Scientist: The target is a GNAT family acetyltransferase from Rhodobacterales: MNLADDIMLTTDRLVLRKPQAQDWPAMRDFYLTDRSYWVGGPKEPEASWRGWASDIGHWEMRGFGGWVAVRKDTGAAIGRFGPYYPIEWPEKEIGWSLWDANLEGQGYAFEAAKATLAHAFTILGWTTAVSYVHANNAPSARLAERLGAVLDGDAARPQRDFEVLVYRHNPAKVLA

The starting design is a 79-residue minibinder: SDEEALEALDEEEIVAFNELNQFVRQIEKEAKEKGTKGDPAAVAKAKEMLKKILEKNSKLDPAILAMNKLTFEQFFAKL

Here is the predicted structure of the unmutated complex.
């Protein structure tokens, strides 16, 4: 029996749970749109399926992983938020992907990201965390700044064919 | 300032949450190895640890405290 797999994080408007196979169609549809550009899309379903399988497997391999945010009022899964630490990442990342364009500008990504950061700092024992942000991704840069993160120009980052900014999260700013 | 905020954080409270999580994970591990539910005495101790954490005045955001409380209560219910 693995009771840890059933743990959920609860916020004002959201329940955050582990990724499930049934989330795939919503994630797939997001990756078919140009909105997925900043998180490696658009992708054909074959590629995004492997990515989703990896998000599920991440929990098995690391004991932590990304959370799917579900709206309390509708039951709809709206995105993937929180830890991401594949073998080539130099540090533990907090990422965020809001799948539904109609929910932009309503504070859902902030609410979910803050919850996952708080969980990492108070439960998982993380003392630091980063977000790797495409240099041209202004909305994500603004979200990182709202969470209290600051640029860390000296930090290692994944190699990419574009400039990656490293935003370093601050436990005090997140948790107070 | 960030330095003042770090000094204002209740480091003991954050450590206490992490220690409670580690203790809960150990209960789960032993139950899985035995094919049983969690040891009732250990679960009772984990509940008491959470009660002690929540009784102190906290410098954490109340929404985070509420989230952590519900997270552990869910885990206890399943052990």
């Amino acid at each position: 029996m693995n009771l840890a797999d059933d743990i959920m994080l609860t916020t004002d408007r959201l329940v955050l749970r582990k990724p499930q196979a049934q989330d795939w169609p919503a994630m797939r549809d997001f990756y078919l749109t140009d909105r997925s550009y900043w998180v490696g899309g658009p992708k054909e379903p074959e590629a995004s399926w492997r990515g989703w399988a990896s998000d599920i497997g991440h929990w098995e391999m690391r004991g932590f992983g990304g959370w799917v945010a579900v709206r309390k009022d509708t039951g709809a899964a709206i995105g993937r938020f929180g830890p991401y630490y594949p073998i080539e990442w130099p540090e533990k990342e907090i990422g965020w992907s809001l799948w539904d364009a109609n929910l932009e500008g309503q504070g859902y990504a902030f609410e979910a990201a803050k919850a996952t950061l708080a969980h990492a700092f108070t439960i998982l024992g993380w003392t630091t965390a980063v977000s790797y942000v495409h240099a041209n991704n202004a909305p994500s840069a603004r979200l990182a700044e709202r969470l209290g993160a600051v640029l860390d120009g000296d930090a290692a980052r994944p190699q990419r064919d574009f400039e990656v900014l490293v935003y370093r999260h601050n436990p005090a700013k997140v948790l107070a | 300032s960030d330095e003042e905020a770090l000094e204002a954080l209740d480091e003991e409270e954050i450590v206490a949450f992490n220690e409670l999580n580690q203790f809960v994970r150990q209960i789960e591990k032993e139950a899985k190895e035995k094919g049983t539910k969690g040891d009732p005495a250990a679960v009772a101790k984990a509940k008491e640890m959470l009660k002690k954490i929540l009784e102190k005045n906290s410098k954490l955001d109340p929404a985070i405290l509420a989230m952590n409380k519900l997270t552990f209560e869910q885990f206890f219910a399943k052990l």

How does it sit?

Colleague: Binder helices 1 and 3 cover the target helix spanning K114 to L124 and reach both ends of the target chain. Every structure and outcome here comes from computation, not from experiment.

Scientist: Binder E28, in helix 1, touches target N2 and L3 and hydrogen-bonds to the L3 backbone. Would E28L change binding?

Colleague: No, predicted binding is essentially the same, so the parent sequence stays. Leucine still touches target L3, suggesting that the hydrogen bond adds little.

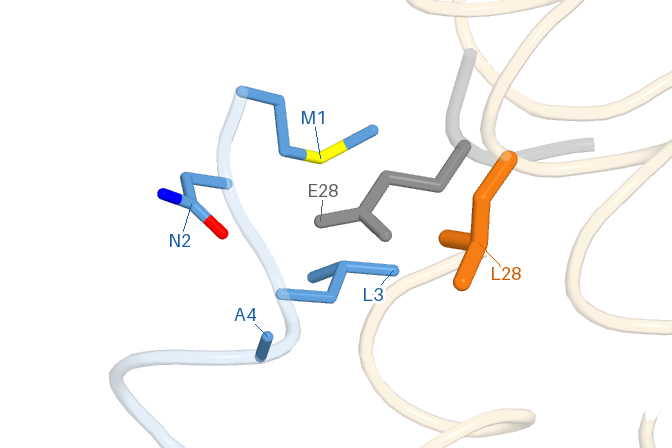
E28L beside target N2, L3 and A4, with the old side chain gray, the new one orange and target residues blue. Dashes in these pictures mark polar contacts in a single prediction; a bond that most other predictions lack is treated as absent in the text.

Scientist: Binder T71, in helix 3, only grazes target I7, M8 and L9. Does the T71Y variant bind more tightly?

Colleague: Yes, far more tightly in the prediction, and it becomes the parent sequence. Tyrosine lies against target I7, L9, H119 and I123. Its ring probably fills a largely hydrophobic gap that threonine is too short to span.

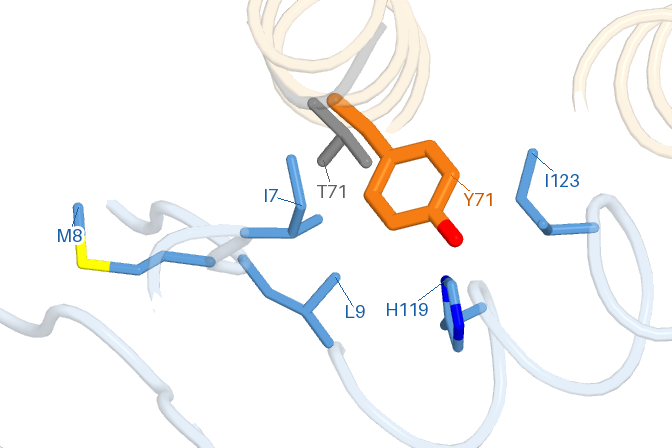
T71Y with target I7, M8, L9, H119 and I123.

Scientist: Binder V15 and E28 now lack steady target contacts, while F75 rests on target I7. Does V15P/E28Q/F75A make a weaker binder?

Colleague: Yes, it is predicted to be far weaker and is dropped. No reliable pose emerges, so contacts cannot explain why. Proline may disrupt helix 1, though that replacement is not isolated.

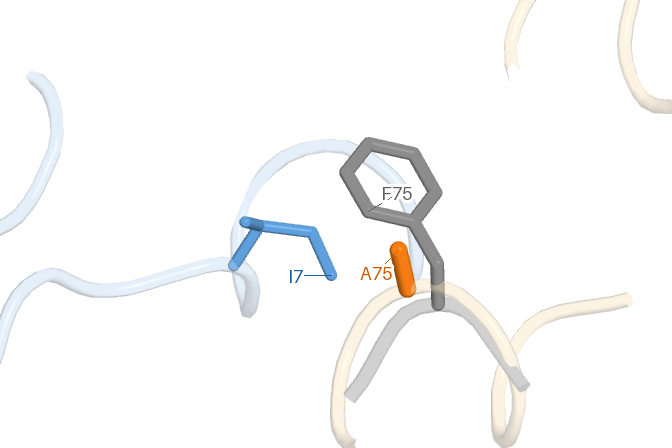
F75A near target I7, with the variant laid onto the parent sequence's pose.

Scientist: Binder N18 hydrogen-bonds to the backbone of target T122 and I123, I64 touches target A118 and L175, and L70 meets target T10. Would N18R/I64V/L70D bind any differently?

Colleague: Essentially no differently, as modelled, and it is not kept. Arginine bonds to the backbone of target F121 and W126, valine keeps isoleucine's partners, and aspartate hydrogen-bonds to target T10. The new contacts may simply substitute for the old.

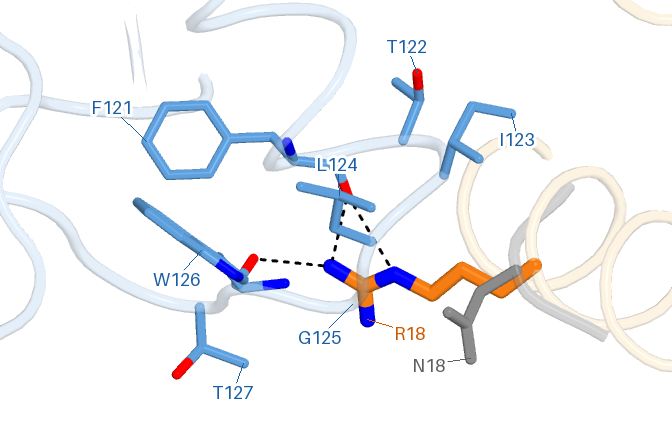
N18R beside target F121 through T127.

Scientist: Binder N68 hydrogen-bonds to target T122 and touches I123, while binder L70 and F75 meet target T10 and I7. Does N68V/L70S/F75A bind more tightly?

Colleague: Yes, predicted binding is tighter, and all three replacements carry forward. The new side chains hardly reach the target, but binder L6, N18 and M67 gain contacts. Trimming helix 3 may let the binder settle better, though no single replacement can take the credit.

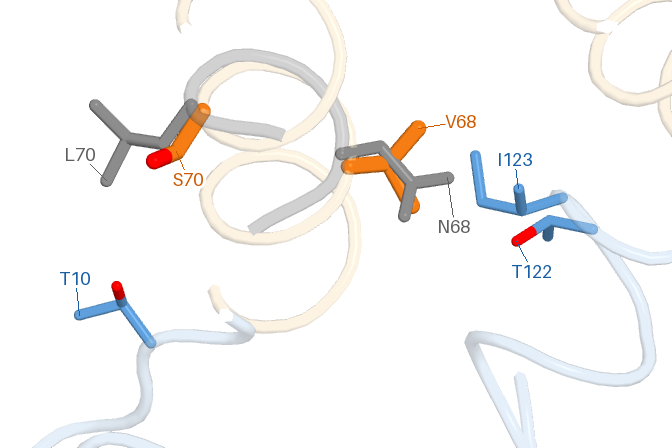
N68V and L70S with target T10, T122 and I123.

Scientist: Binder Y71 sits among target I7, L9, H119 and I123. Does Y71A weaken binding?

Colleague: Yes, computed binding is far weaker, so tyrosine stays. Alanine retains only target I123, and the pose shifts, suggesting that the ring anchors the binder.

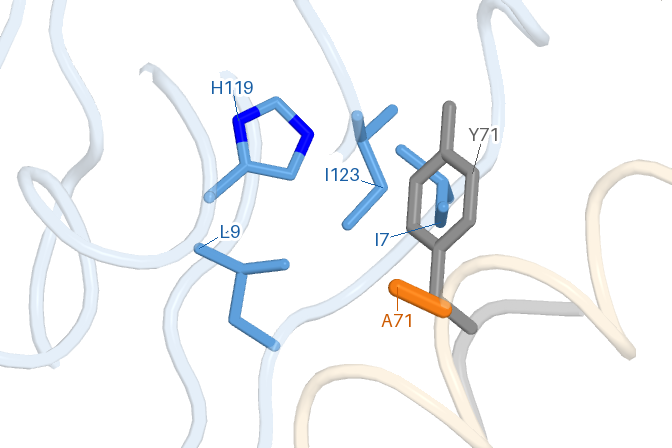
Y71A with target I7, L9, H119 and I123.

Scientist: Binder L9 touches target A172, Y71 has those same four partners, and K78 touches target I7 and forms a salt bridge with D6. Would L9I/Y71V/K78Y alter binding?

Colleague: Yes, it is predicted to bind far more weakly and is set aside. Isoleucine keeps target A172, valine misses target I7 and L9, and Y78 trades the salt bridge for a hydrogen bond. Lost reach at 71 would fit the alanine result, although the other replacements may contribute.

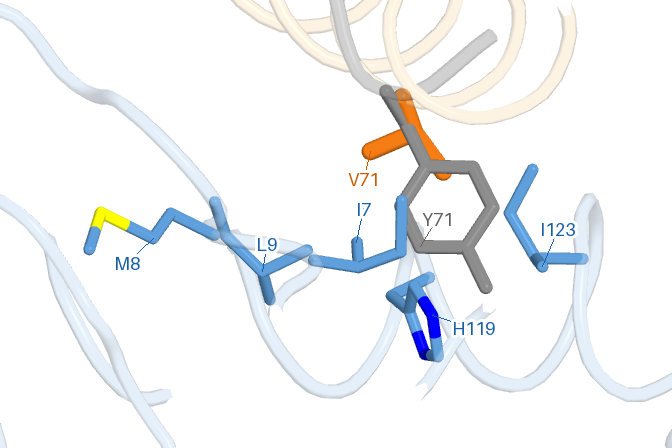
Y71V with target I7, M8, L9, H119 and I123.

Scientist: Binder I14, in helix 1, leans on target L175. Does the I14V variant bind more tightly?

Colleague: No, predicted binding is essentially unchanged, and isoleucine stays. Valine still reaches target L175, so the extra carbon seems dispensable.

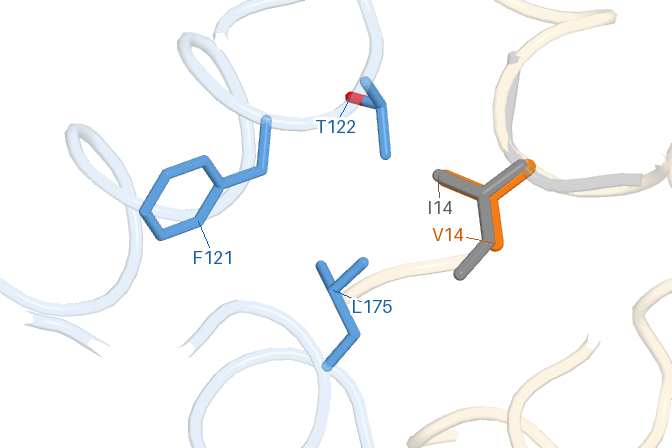
I14V near target F121, T122 and L175.

Scientist: Binder N18 now hydrogen-bonds to the backbone of target T122, I123 and L124 and touches G125. Does N18L make a weaker binder?

Colleague: Yes, weaker by prediction, so asparagine remains. Leucine contacts target T122, I123 and G125 without those bonds. The exposed backbone at this helix end probably prefers a hydrogen-bond donor, which both asparagine and arginine offer.

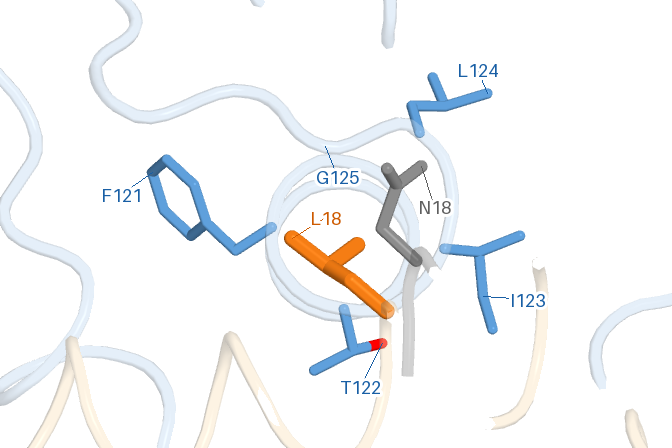
N18L beside target F121 through G125.

Scientist: Binder E7, D10 and E13, early in helix 1, make no lasting target contact. Would E7M/D10A/E13A bind any differently?

Colleague: Yes, more strongly as modelled, and it becomes the parent sequence. Methionine lies against target A172, K173 and A176, A10 meets target A172, and A13 just brushes target L175. Swapping acidic side chains for nonpolar ones plausibly suits this mostly hydrophobic end of the target, but their separate shares are unknown.

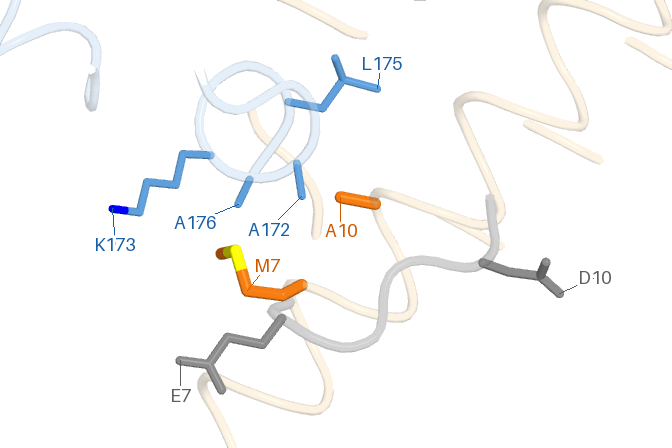
E7M and D10A with target A172, K173, L175 and A176.

Scientist: Binder loop residue D61 forms a salt bridge with target K114 and backbone bonds with L175 and A176. In helix 3, binder M67 nestles among target L9, A115, A118 and H119, and Q74 touches target I7 and bonds to the M8 backbone. Does D61K/M67H/Q74W bind more tightly?

Colleague: No; predicted binding is far weaker, and the parent sequence stands. Lysine loses the salt bridge, histidine keeps only target H119, and tryptophan touches target L3, D6 and I7 without the backbone bond. Lost nonpolar packing at 67 or like charges near target K114 could each contribute.

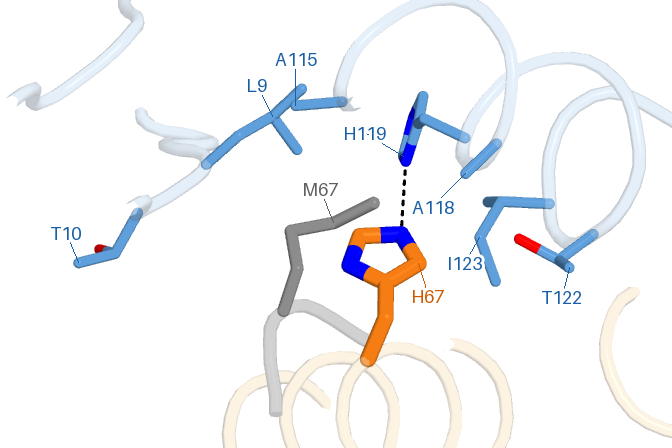
M67H with target L9, A115, A118 and H119.

Scientist: Does M67R alone, replacing the methionine among those four target residues, weaken binding?

Colleague: Yes, greatly in the prediction, so methionine stays. Arginine contacts target T10, T11 and A115, leaving L9, A118 and H119. Its charge is probably a poor match for this mostly nonpolar pocket.

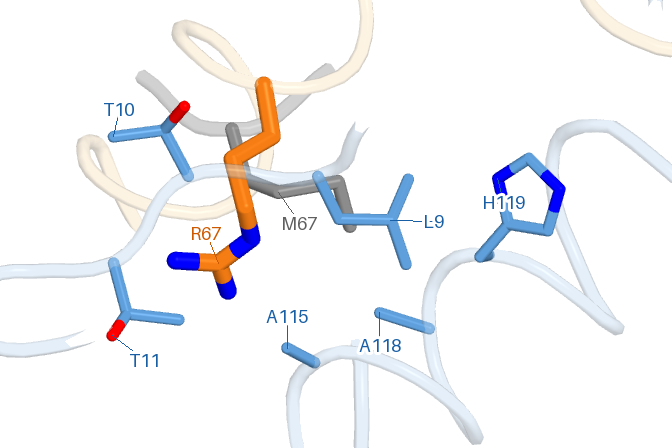
M67R with target L9, T10, T11, A115, A118 and H119.

Scientist: Binder N21 bonds to the target I123 backbone, V68 touches target T122, and A75 skims target L3 and I7. Would N21A/V68L/A75V change binding?

Colleague: No, computed binding is about the same, and the variant is not kept. Alanine loses the bond, which binder R25 picks up. Leucine adds target I123 and valine meets target I7, but binder M67 loses some packing, so gains and losses may cancel.

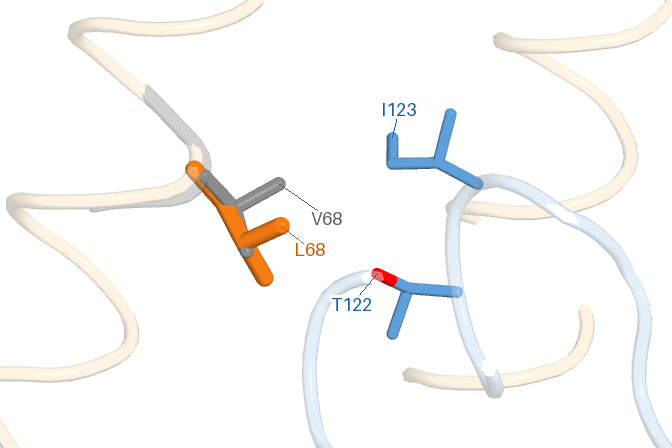
V68L with target T122 and I123.

Scientist: Binder D61 still pairs with target K114 and the backbone of L175 and A176. Does the D61F variant bind more tightly?

Colleague: No, binding is expected to be essentially unchanged, so aspartate stays. Phenylalanine rests against target K114 and A176 and keeps the backbone bond to L175. The salt bridge appears replaceable, perhaps because packing compensates.

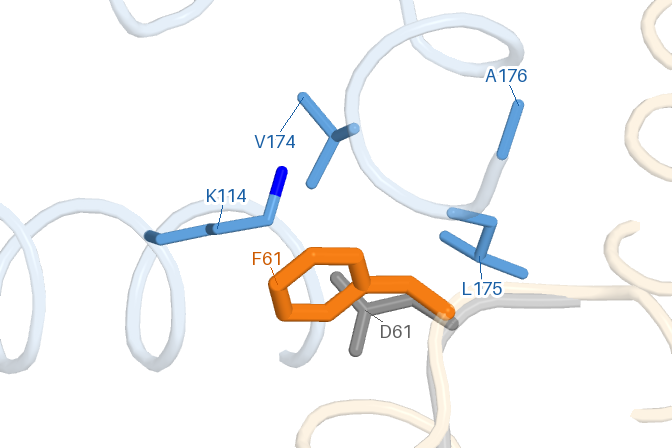
D61F with target K114, V174, L175 and A176.

Scientist: Binder L60 grazes target L175 and A176, M67 occupies its pocket, and A75 skims target L3 and I7. Does L60Y/M67F/A75V make a weaker binder?

Colleague: Yes, far weaker as predicted, and it is dropped. Tyrosine meets target L175, phenylalanine keeps methionine's partners, and valine hardly touches, so these contacts do not explain the loss. Binder M7 does lose target A172 and K173. A rigid ring at 60 or 67 may disturb the fit, but neither is isolated.

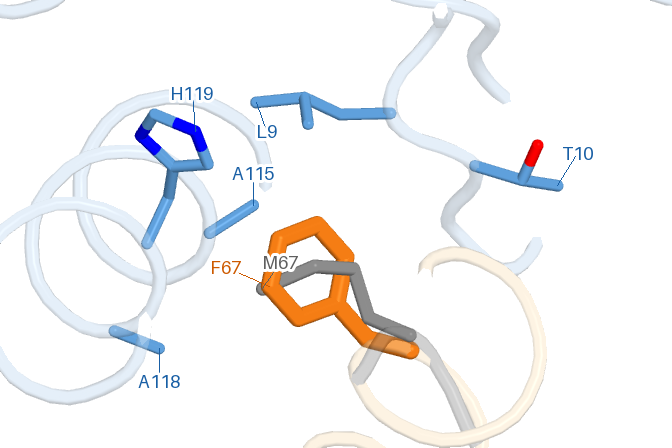
M67F with target L9, T10, A115, A118 and H119.

Scientist: Which design is best overall?

Colleague: The one carrying E7M/D10A/E13A/N68V/L70S/T71Y/F75A, predicted to bind far better than the start: SDEEALMALAEEAIVAFNELNQFVRQIEKEAKEKGTKGDPAAVAKAKEMLKKILEKNSKLDPAILAMVKSYFEQAFAKL

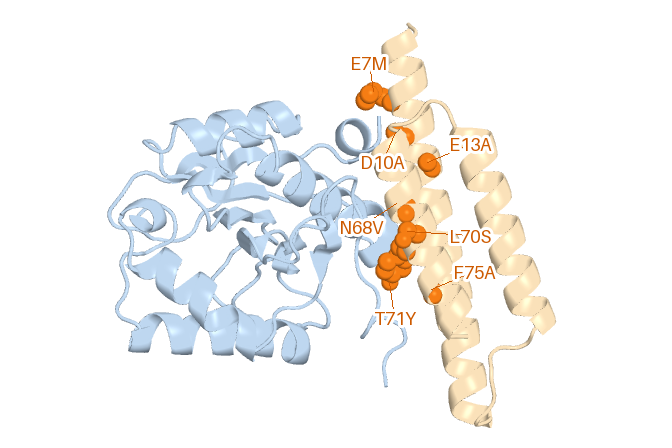
The final complex, with the target pale blue, the binder pale orange and side chains that differ from the start as orange spheres.

Scientist: What does this target want from a binder?

Colleague: The predictions favor two anchors on binder helix 3: tyrosine at 71, spanning target I7, H119 and I123, and flexible, nonpolar methionine at 67, against target L9, A115, A118 and H119. They also favor a hydrogen-bond donor at binder 18 and, as groups, nonpolar residues at 7, 10 and 13 and compact ones at 68, 70 and 75. Binder positions 14, 28 and 61 tolerate the single replacements tried. The predictions argue against shrinking 71, charging 67 or putting leucine at 18 and, less certainly, against a ring at 67 or proline within helix 1.